# A nanobody against a plasmid stabilization system protein

The target is a plasmid stabilization system protein from the bacterium *Calycomorphotria hydatis*, and the sequence used here may be one domain of it. Proteins with this name generally belong to a family of small bacterial toxins. The binder is a nanobody. Every structure and every outcome described below is a computed estimate, and nothing has been measured at the bench.

Target sequence: MSMYRIRVMPKARRQIEQITQWYHEQASSDVAETWYSGLVDSLDALTERPDRFDLAREDDAVPFELRAMLYGSGKKRNYRVLYTIQDTEVVVLAVRHVARRDLTIDDLQDA

Starting nanobody: QVQLQESGGGLVQAGGSLRLSCAASGNISEFFLMGWYRQAPGKEREFVAAITTGGRAGYADSVKGRFTISRDNAKNTVYLQMNSLKPEDTAVYYCASLNYGYWGQGTQVTVSS

Folding the sequences together gives this model.
């Protein structure tokens, strides 16, 4: 059984914080906490068999295998968790709403 | 906390070659994606090349086949070999840690015809 560490890159961390804050402001603290907690649980699930999700449609835009996991705290899976597998780590690069345009290599830049 | 220092820029005639180096300071295990950008006067900064810790590389279309990015993980150093240089390659070249937003100060490359 392969066990992977989860590494959330700074830009992905900020995207998670921004979405969580958006739910806090637009709905409630309870909705924000449910969304955040569910995301953490979904990320923890990637510690096992992280290759079970398909390559992202943007895979050709980066020099590594880019995978997407769909996530949502309600009935719809309305977020994409974009990540790559490097050695024994799952590197989470972005968390974006499914309606956003395709990710480019420039979108990985934290500044 | 990472500092990036570029070197190897200069003046070269069209068709010539230069090799840029980027030394990273600090002990950062997160050199996952390193790369080069360039900016010509009056233009937006543009992507040139990137390389993963494992050595897989990606290039802008304008430099494919002419430029090669490489990396020496033991020395925390990234290289850009630039061959068949053209005047339109004239720019300040920046080393960057793409996923952390660290940037070097840049090194000037000037290609004369």
């Amino acid at each position: 059984m392969s066990m992977y560490r989860i590494r959330v890159m700074p830009k992905a961390r900020r995207q998670i914080e921004q979405i969580t804050q958006w739910y806090h402001e637009q709905a409630s603290s309870d909705v924000a906490e449910t969304w955040y907690s569910g995301l953490v649980d979904s990320l923890d699930a990637l510690t096992e068999r992280p290759d079970r999700f398909d390559l992202a449609r943007e895979d050709d835009a980066v020099p590594f295998e880019l995978r997407a996991m769909l996530y949502g705290s309600g009935k719809k899976r309305n977020y994409r968790v974009l990540y790559t597998i490097q050695d024994t780590e799952v590197v989470v690069l972005a968390v974006r709403h499914v309606a956003r345009r395709d990710l480019t290599i420039d979108d990985l830049q934290d500044a | 906390q990472v500092q990036l220092q570029e070197s190897g820029g200069g003046l070269v005639q069209a068709g010539g070659s230069l090799r840029l180096s980027c030394a990273a300071s600090g002990n950062i295990s997160e050199f996952f994606l390193m790369g080069w950008y360039r900016q010509a006067p009056g233009k937006e900064r543009e992507f040139v090349a990137a390389i993963t810790t494992g050595g897989r590389a990606g290039y802008a279309d304008s430099v494919k086949g002419r430029f090669t990015i490489s990396r020496d993980n033991a020395k925390n150093t990234v290289y850009l070999q630039m061959n068949s240089l053209k005047p339109e390659d004239t720019a300040v070249y920046y080393c960057a840690s793409l996923n952390y937003g660290y940037w070097g100060q840049g090194t000037q490359v000037t290609v004369s015809s």

Residues are numbered sequentially along each chain, not by an antibody scheme.

The site on the target mixes greasy and charged surface. Helices contribute P10, D60, A61, I105, D106 and L108; strands contribute R7, Q86, V91 and L93; loops contribute M9, V62, P63, F64, Q109 and D110. In the starting model, the binder's F32 and L33 (CDR1) and T52 (CDR2) lie against the target's F64, with T52 also meeting P63 and F32 also meeting T84 and Q86. From CDR3, L98 sits on I105 and pairs backbone to backbone with D110, while Y100 covers M9 and P10. The framework helps too: F47 rests on I105, W103 on Q109, and Y37 hydrogen-bonds to D106.

1. The first variant is A57F, in CDR2. A57 is a small residue that only grazes the target's P63, and the swap puts a large aromatic ring in its place. The A57F variant probably binds the target worse, so the starting design remains the working design. The model offers no reliable placement for F57, so its contacts can't be read. A likely reason is size: the ring may need more room than this spot has.

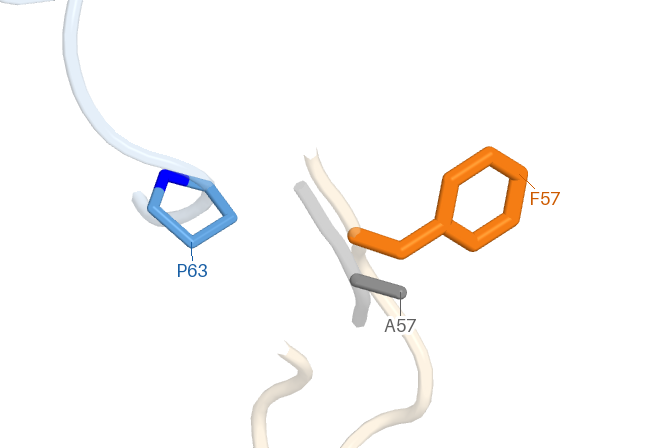
Close-up of A57F near the target's P63, with the old side chain in gray, the new one in orange and the target's residue in blue. Dashes in these pictures mark polar contacts in a single prediction; the text follows the consensus of the predictions, so the two can differ.

2. N99L swaps a polar CDR3 residue for a greasy one. N99 makes only light contact with the target's M9, P10, L108 and D110. In the binder, N99L is predicted to strengthen binding to the target, and it is carried forward. L99 now packs against M9, L93 and L108. Elsewhere, R56 settles on P63 and Y100 gains a hydrogen bond to R7. The likely reason is that leucine suits these greasy neighbors better than asparagine's polar amide does.

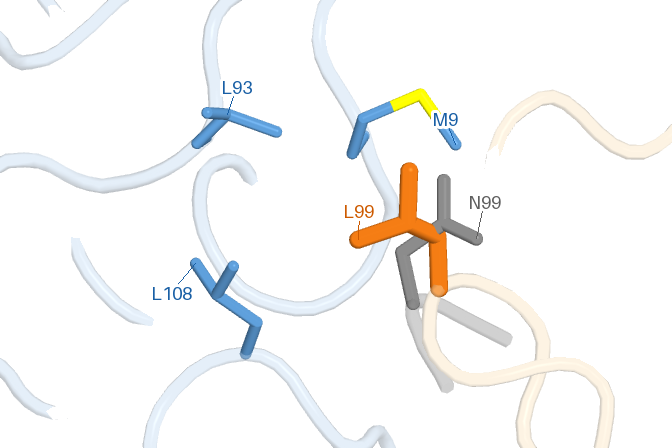
Close-up of N99L with the target's M9, L93 and L108.

3. L99R returns to the same CDR3 position, replacing the leucine that packs on M9, L93 and L108 with a long, positively charged side chain. The L99R variant of the binder is predicted to lose a great deal of affinity, and the working design keeps L99. No dependable pose emerges for R99. Presumably a charge is costly among such greasy target residues.

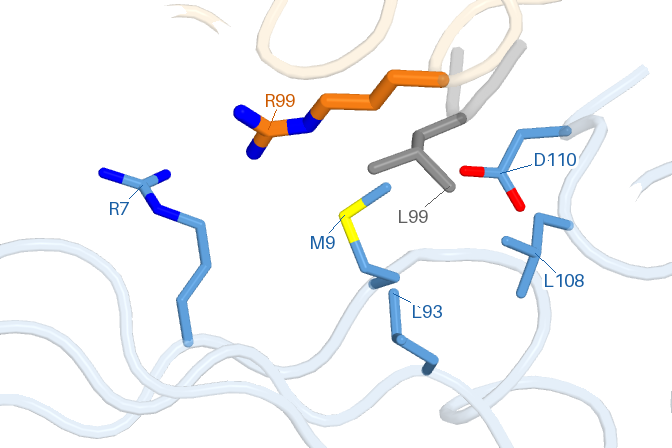
Close-up of L99R with the target's R7, M9, L93, L108 and D110.

4. A50Y is a CDR2 swap at a small residue that lies close to the target's P63 and I105 while hardly touching either. Binding of the binder after A50Y is expected to be much worse than that of the working design, which stands. The model can't place Y50 with confidence. Size is again the probable problem, since tyrosine is far bulkier than alanine.

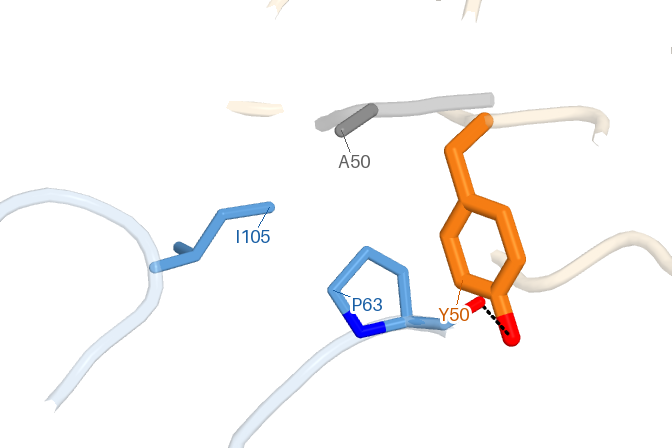
Close-up of A50Y with the target's P63 and I105.

5. L98E puts an acid where a CDR3 leucine packs on the target's I105 and Q109. The backbone of L98 also pairs with the backbone of D110. With L98E installed, the nanobody is expected to prove a far inferior binder, so L98 stays. E98 has no trustworthy pose. A negative charge is probably a poor partner for greasy I105.

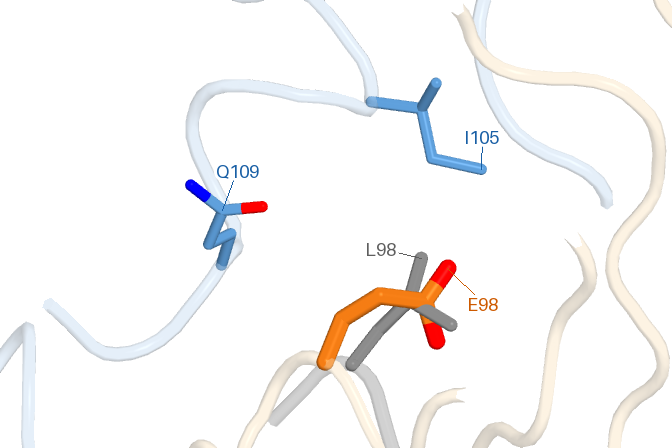
Close-up of L98E with the target's I105 and Q109.

6. T52P, in CDR2, changes a residue that packs on the target's P63 and F64. The T52P variant probably binds about as well as the working design, and it is not carried forward. P52 keeps both contacts. Two hydrogen bonds also appear elsewhere: one from the backbone of E30 to R7, the other from R56 to the backbone of V62. The preserved packing fits the level outcome, though the contacts don't explain why the extra bonds bring no predicted gain.

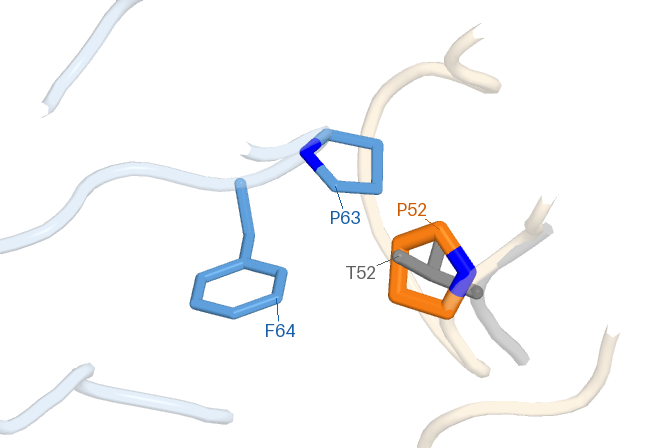
Close-up of T52P with the target's P63 and F64.

7. F32Q replaces a CDR1 aromatic ring with a polar amide. F32 packs on the target's F64, T84 and Q86. In the binder, F32Q is predicted to weaken binding to the target severely, and F32 is retained. The variant has no confidently modelled pose. The likely loss is the ring itself, which glutamine can't replace against F64.

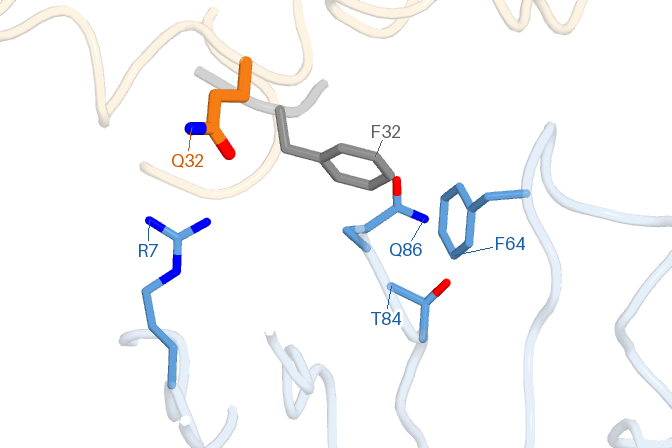
Close-up of F32Q, with the variant laid onto the earlier design's pose, and the target's R7, F64, T84 and Q86.

8. G58L adds a greasy side chain in CDR2, where G58 has none and merely brushes the target's P63. The G58L variant of the binder is predicted to gain affinity, and it becomes the working design. L58 packs on A61, P63 and I105. L33 now reaches P63 as well, while F32 gives up its contact with T84. The gain probably comes from the new greasy contact over three nonpolar target residues.

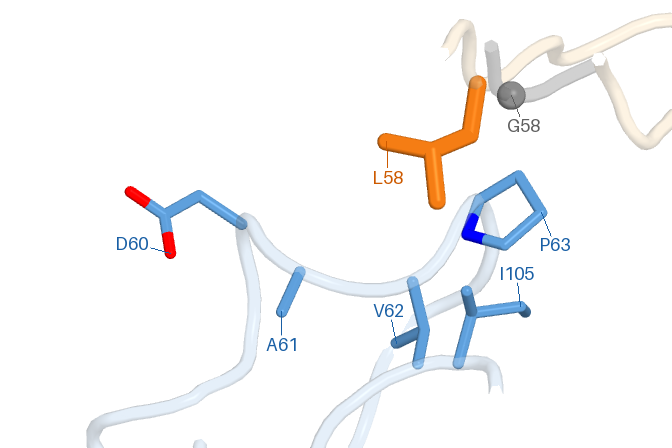
Close-up of G58L with the target's D60, A61, V62, P63 and I105.

9. L58V trims that new side chain while keeping it greasy. L58 packs on the target's A61, P63 and I105. Binding of the binder after L58V is expected to be worse than that of the working design, so L58 stays. V58 touches V62 and P63 but no longer packs on A61 or I105. Valine is smaller than leucine, which likely explains the reduced cover.

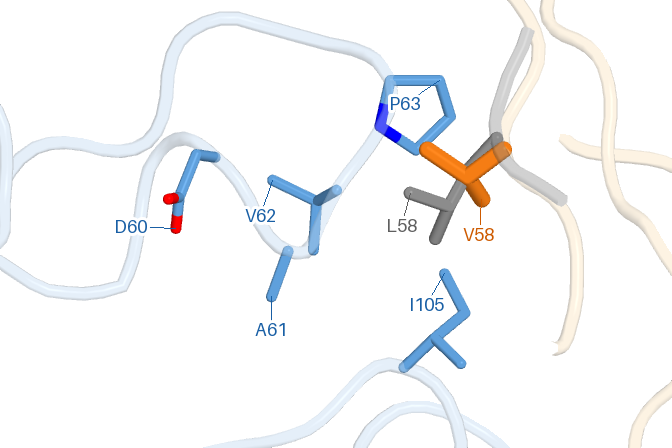
Close-up of L58V with the target's D60, A61, V62, P63 and I105.

10. L99I/Y100K changes two CDR3 neighbors at once. L99 packs on the target's L93 and L108; Y100 packs on M9 and hydrogen-bonds to R7. With both swaps installed, the nanobody is expected to prove a far inferior binder, and neither is kept. No firm pose is available for either new residue. Lysine brings a positive charge close to the target's R7, which may repel it, but the pair can't be separated, so the effect of isoleucine alone remains unknown.

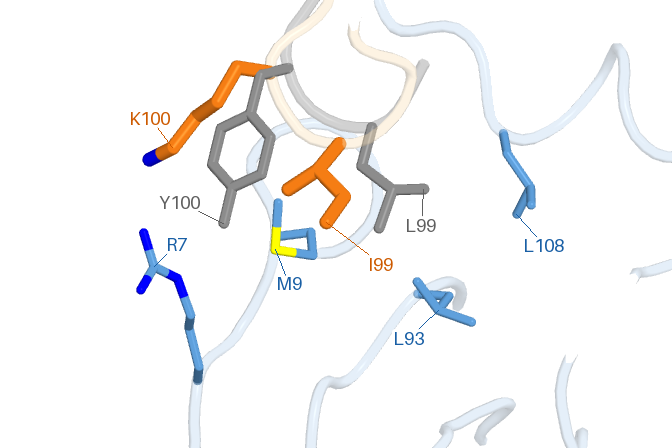
Close-up of L99I/Y100K, with the variant laid onto the earlier design's pose, and the target's R7, M9, L93 and L108.

11. R56G/G101S removes a long charged side chain from CDR2 and adds a small polar one to CDR3. R56 packs on the target's P63, while G101 has no steady contact. The R56G/G101S variant probably binds the target better, and both swaps are carried forward. G56 only skims P63, but S101 packs on D110 and hydrogen-bonds to its backbone. That new polar contact is a plausible source of the gain, although nothing here isolates it from the loss of R56.

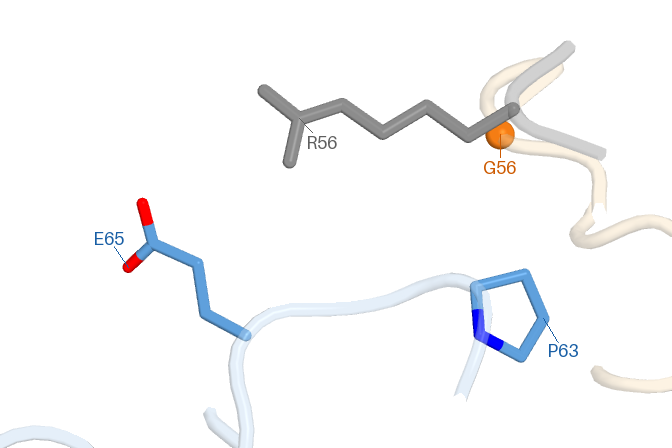
Close-up of R56G, from the R56G/G101S variant, with the target's P63 and E65.

12. Y100F/S101Y is another CDR3 pair. Y100 packs on the target's M9 and P10, and S101 makes the contacts with D110 just described. In the binder, Y100F/S101Y is predicted to weaken binding to the target, so both original residues stay. F100 keeps M9 but not P10. Y101 spreads over Q109, D110 and A111 without the serine's hydrogen bond, and L98 gains packing on Q109 while Y37 loses a hydrogen bond to it. The lost polar contacts may outweigh the added packing, but the two swaps can't be judged separately.

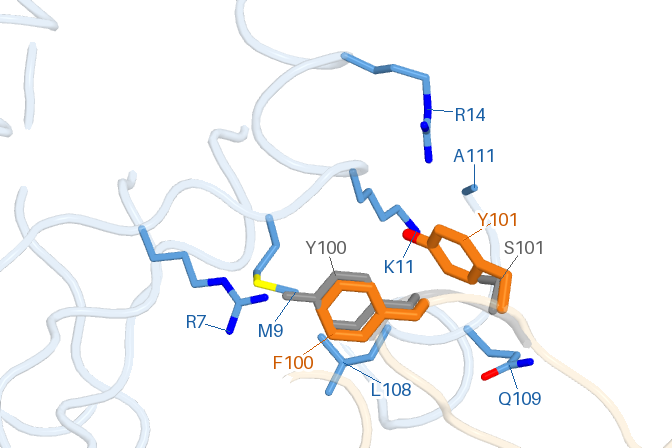
Close-up of Y100F/S101Y with the target's R7, M9, K11, R14, L108, Q109 and A111.

13. S29D places an acid in CDR1, where S29 lightly touches the target's R7. The S29D variant of the binder is predicted to keep its affinity without improving on it, and the working design is unchanged. D29 forms a salt bridge with R7, as opposite charges would suggest. The contacts don't show why this brings no predicted benefit.

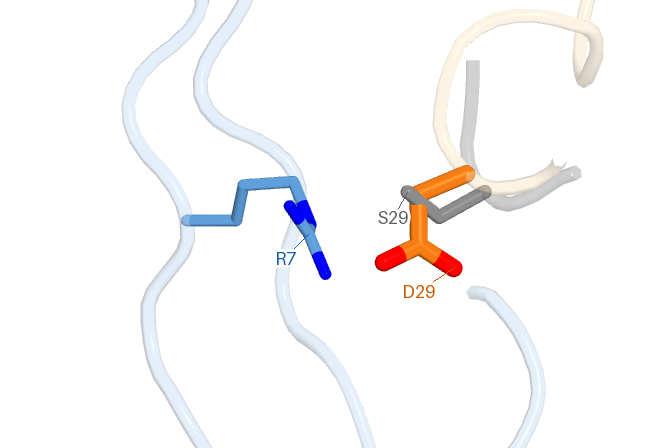
Close-up of S29D with the target's R7.

14. S101I tests CDR3 position 101 alone, replacing the serine that packs on the target's D110 and hydrogen-bonds to its backbone. Binding of the binder after S101I is expected to be much worse than that of the working design, which keeps S101. I101 still packs on D110, but the hydrogen bond is gone. Isoleucine's greasy side chain can't make that bond, which is the likeliest reason for the drop.

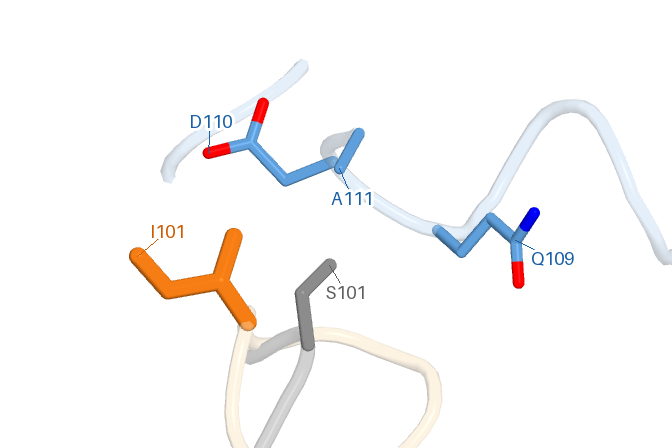
Close-up of S101I with the target's Q109, D110 and A111.

15. L99S puts a small polar residue at the CDR3 position where leucine packs on the target's M9, L93 and L108. With L99S installed, the nanobody is expected to prove an inferior binder, and L99 remains. S99 makes only faint contact with M9, P10, L93 and L108. Serine is probably too short and too polar to fill the leucine's place.

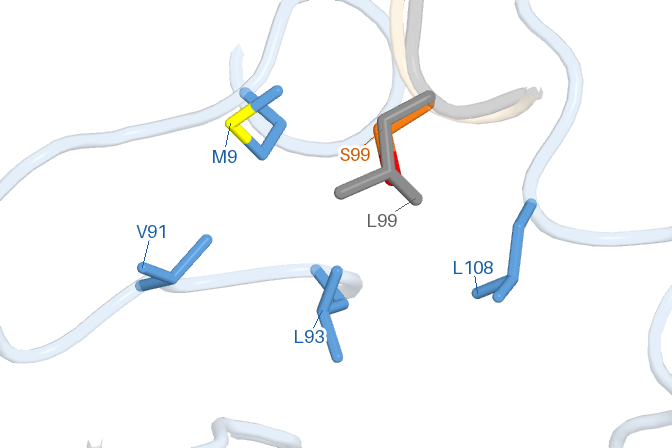
Close-up of L99S with the target's M9, V91, L93 and L108.

16. F32W exchanges one CDR1 aromatic for a larger one. F32 packs on the target's F64 and Q86. The F32W variant probably binds about as well as the working design, which carries on with F32. W32 keeps both contacts and adds T84. An aromatic ring against F64 seems to be what matters here, with little return from the extra size.

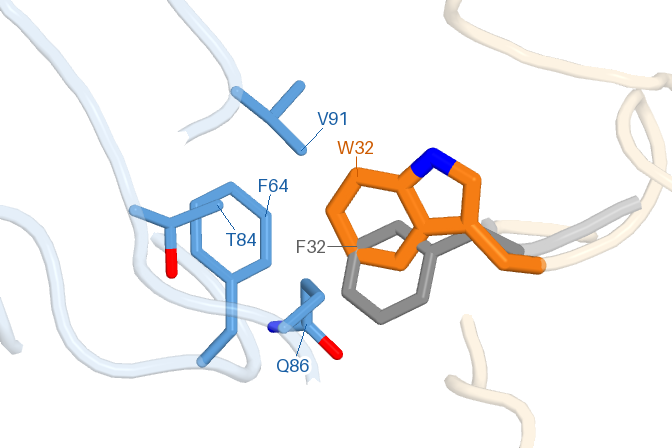
Close-up of F32W with the target's F64, T84, Q86 and V91.

17. L33Q swaps a greasy CDR1 residue for a polar one. L33 packs on the target's P63 and F64. In the binder, L33Q is predicted to weaken binding to the target severely, so L33 stays. Q33 has no reliable pose. Glutamine's polar amide is likely a poor match for those two nonpolar residues.

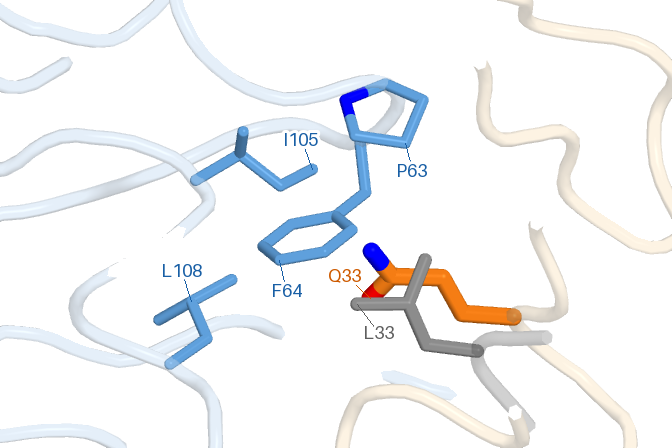
Close-up of L33Q with the target's P63, F64, I105 and L108.

The overall best design is therefore the one that carries N99L, G58L and R56G/G101S. It is predicted to bind far better than the starting nanobody, though its modelled interface earns only moderate confidence.

Final nanobody: QVQLQESGGGLVQAGGSLRLSCAASGNISEFFLMGWYRQAPGKEREFVAAITTGGGALYADSVKGRFTISRDNAKNTVYLQMNSLKPEDTAVYYCASLLYSYWGQGTQVTVSS

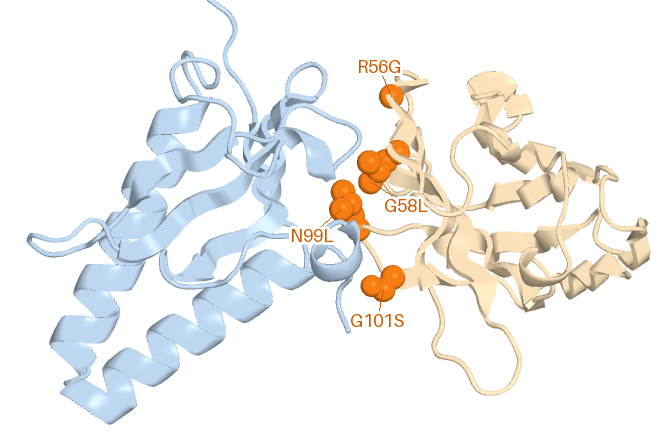
The whole final complex, with the target in pale blue, the binder in pale orange and the side chains that differ from the start as orange spheres.

**What this target wants from a binder**

The predictions favor a greasy core with a few well-placed polar contacts. At position 99, leucine suits the target's M9, L93 and L108; asparagine, serine and especially arginine fare worse, while isoleucine was tried only alongside Y100K. At 58, leucine covers A61, P63 and I105 better than valine or glycine. Leucines also belong at 98, against I105, and at 33, against P63 and F64, where glutamate and glutamine respectively look very costly. Position 32 needs an aromatic ring facing F64, and phenylalanine and tryptophan serve about equally.

At the edge of the site, serine at 101 can hydrogen-bond to the backbone of D110. Isoleucine there is predicted to be much worse, and tyrosine also did worse, though only together with Y100F. Keeping tyrosine at 100 is the cautious choice, since it was never varied alone. The same doubt covers glycine at 56, which arrived together with S101.

Alanines 50 and 57 are best left small. Positions 52 and 29 are more forgiving: proline and aspartate, respectively, change little. What to avoid, then, is charge or polarity in the greasy core and bulk where the binder has only an alanine. A new contact is also no guarantee of a gain, as the salt bridge from D29 to R7 shows.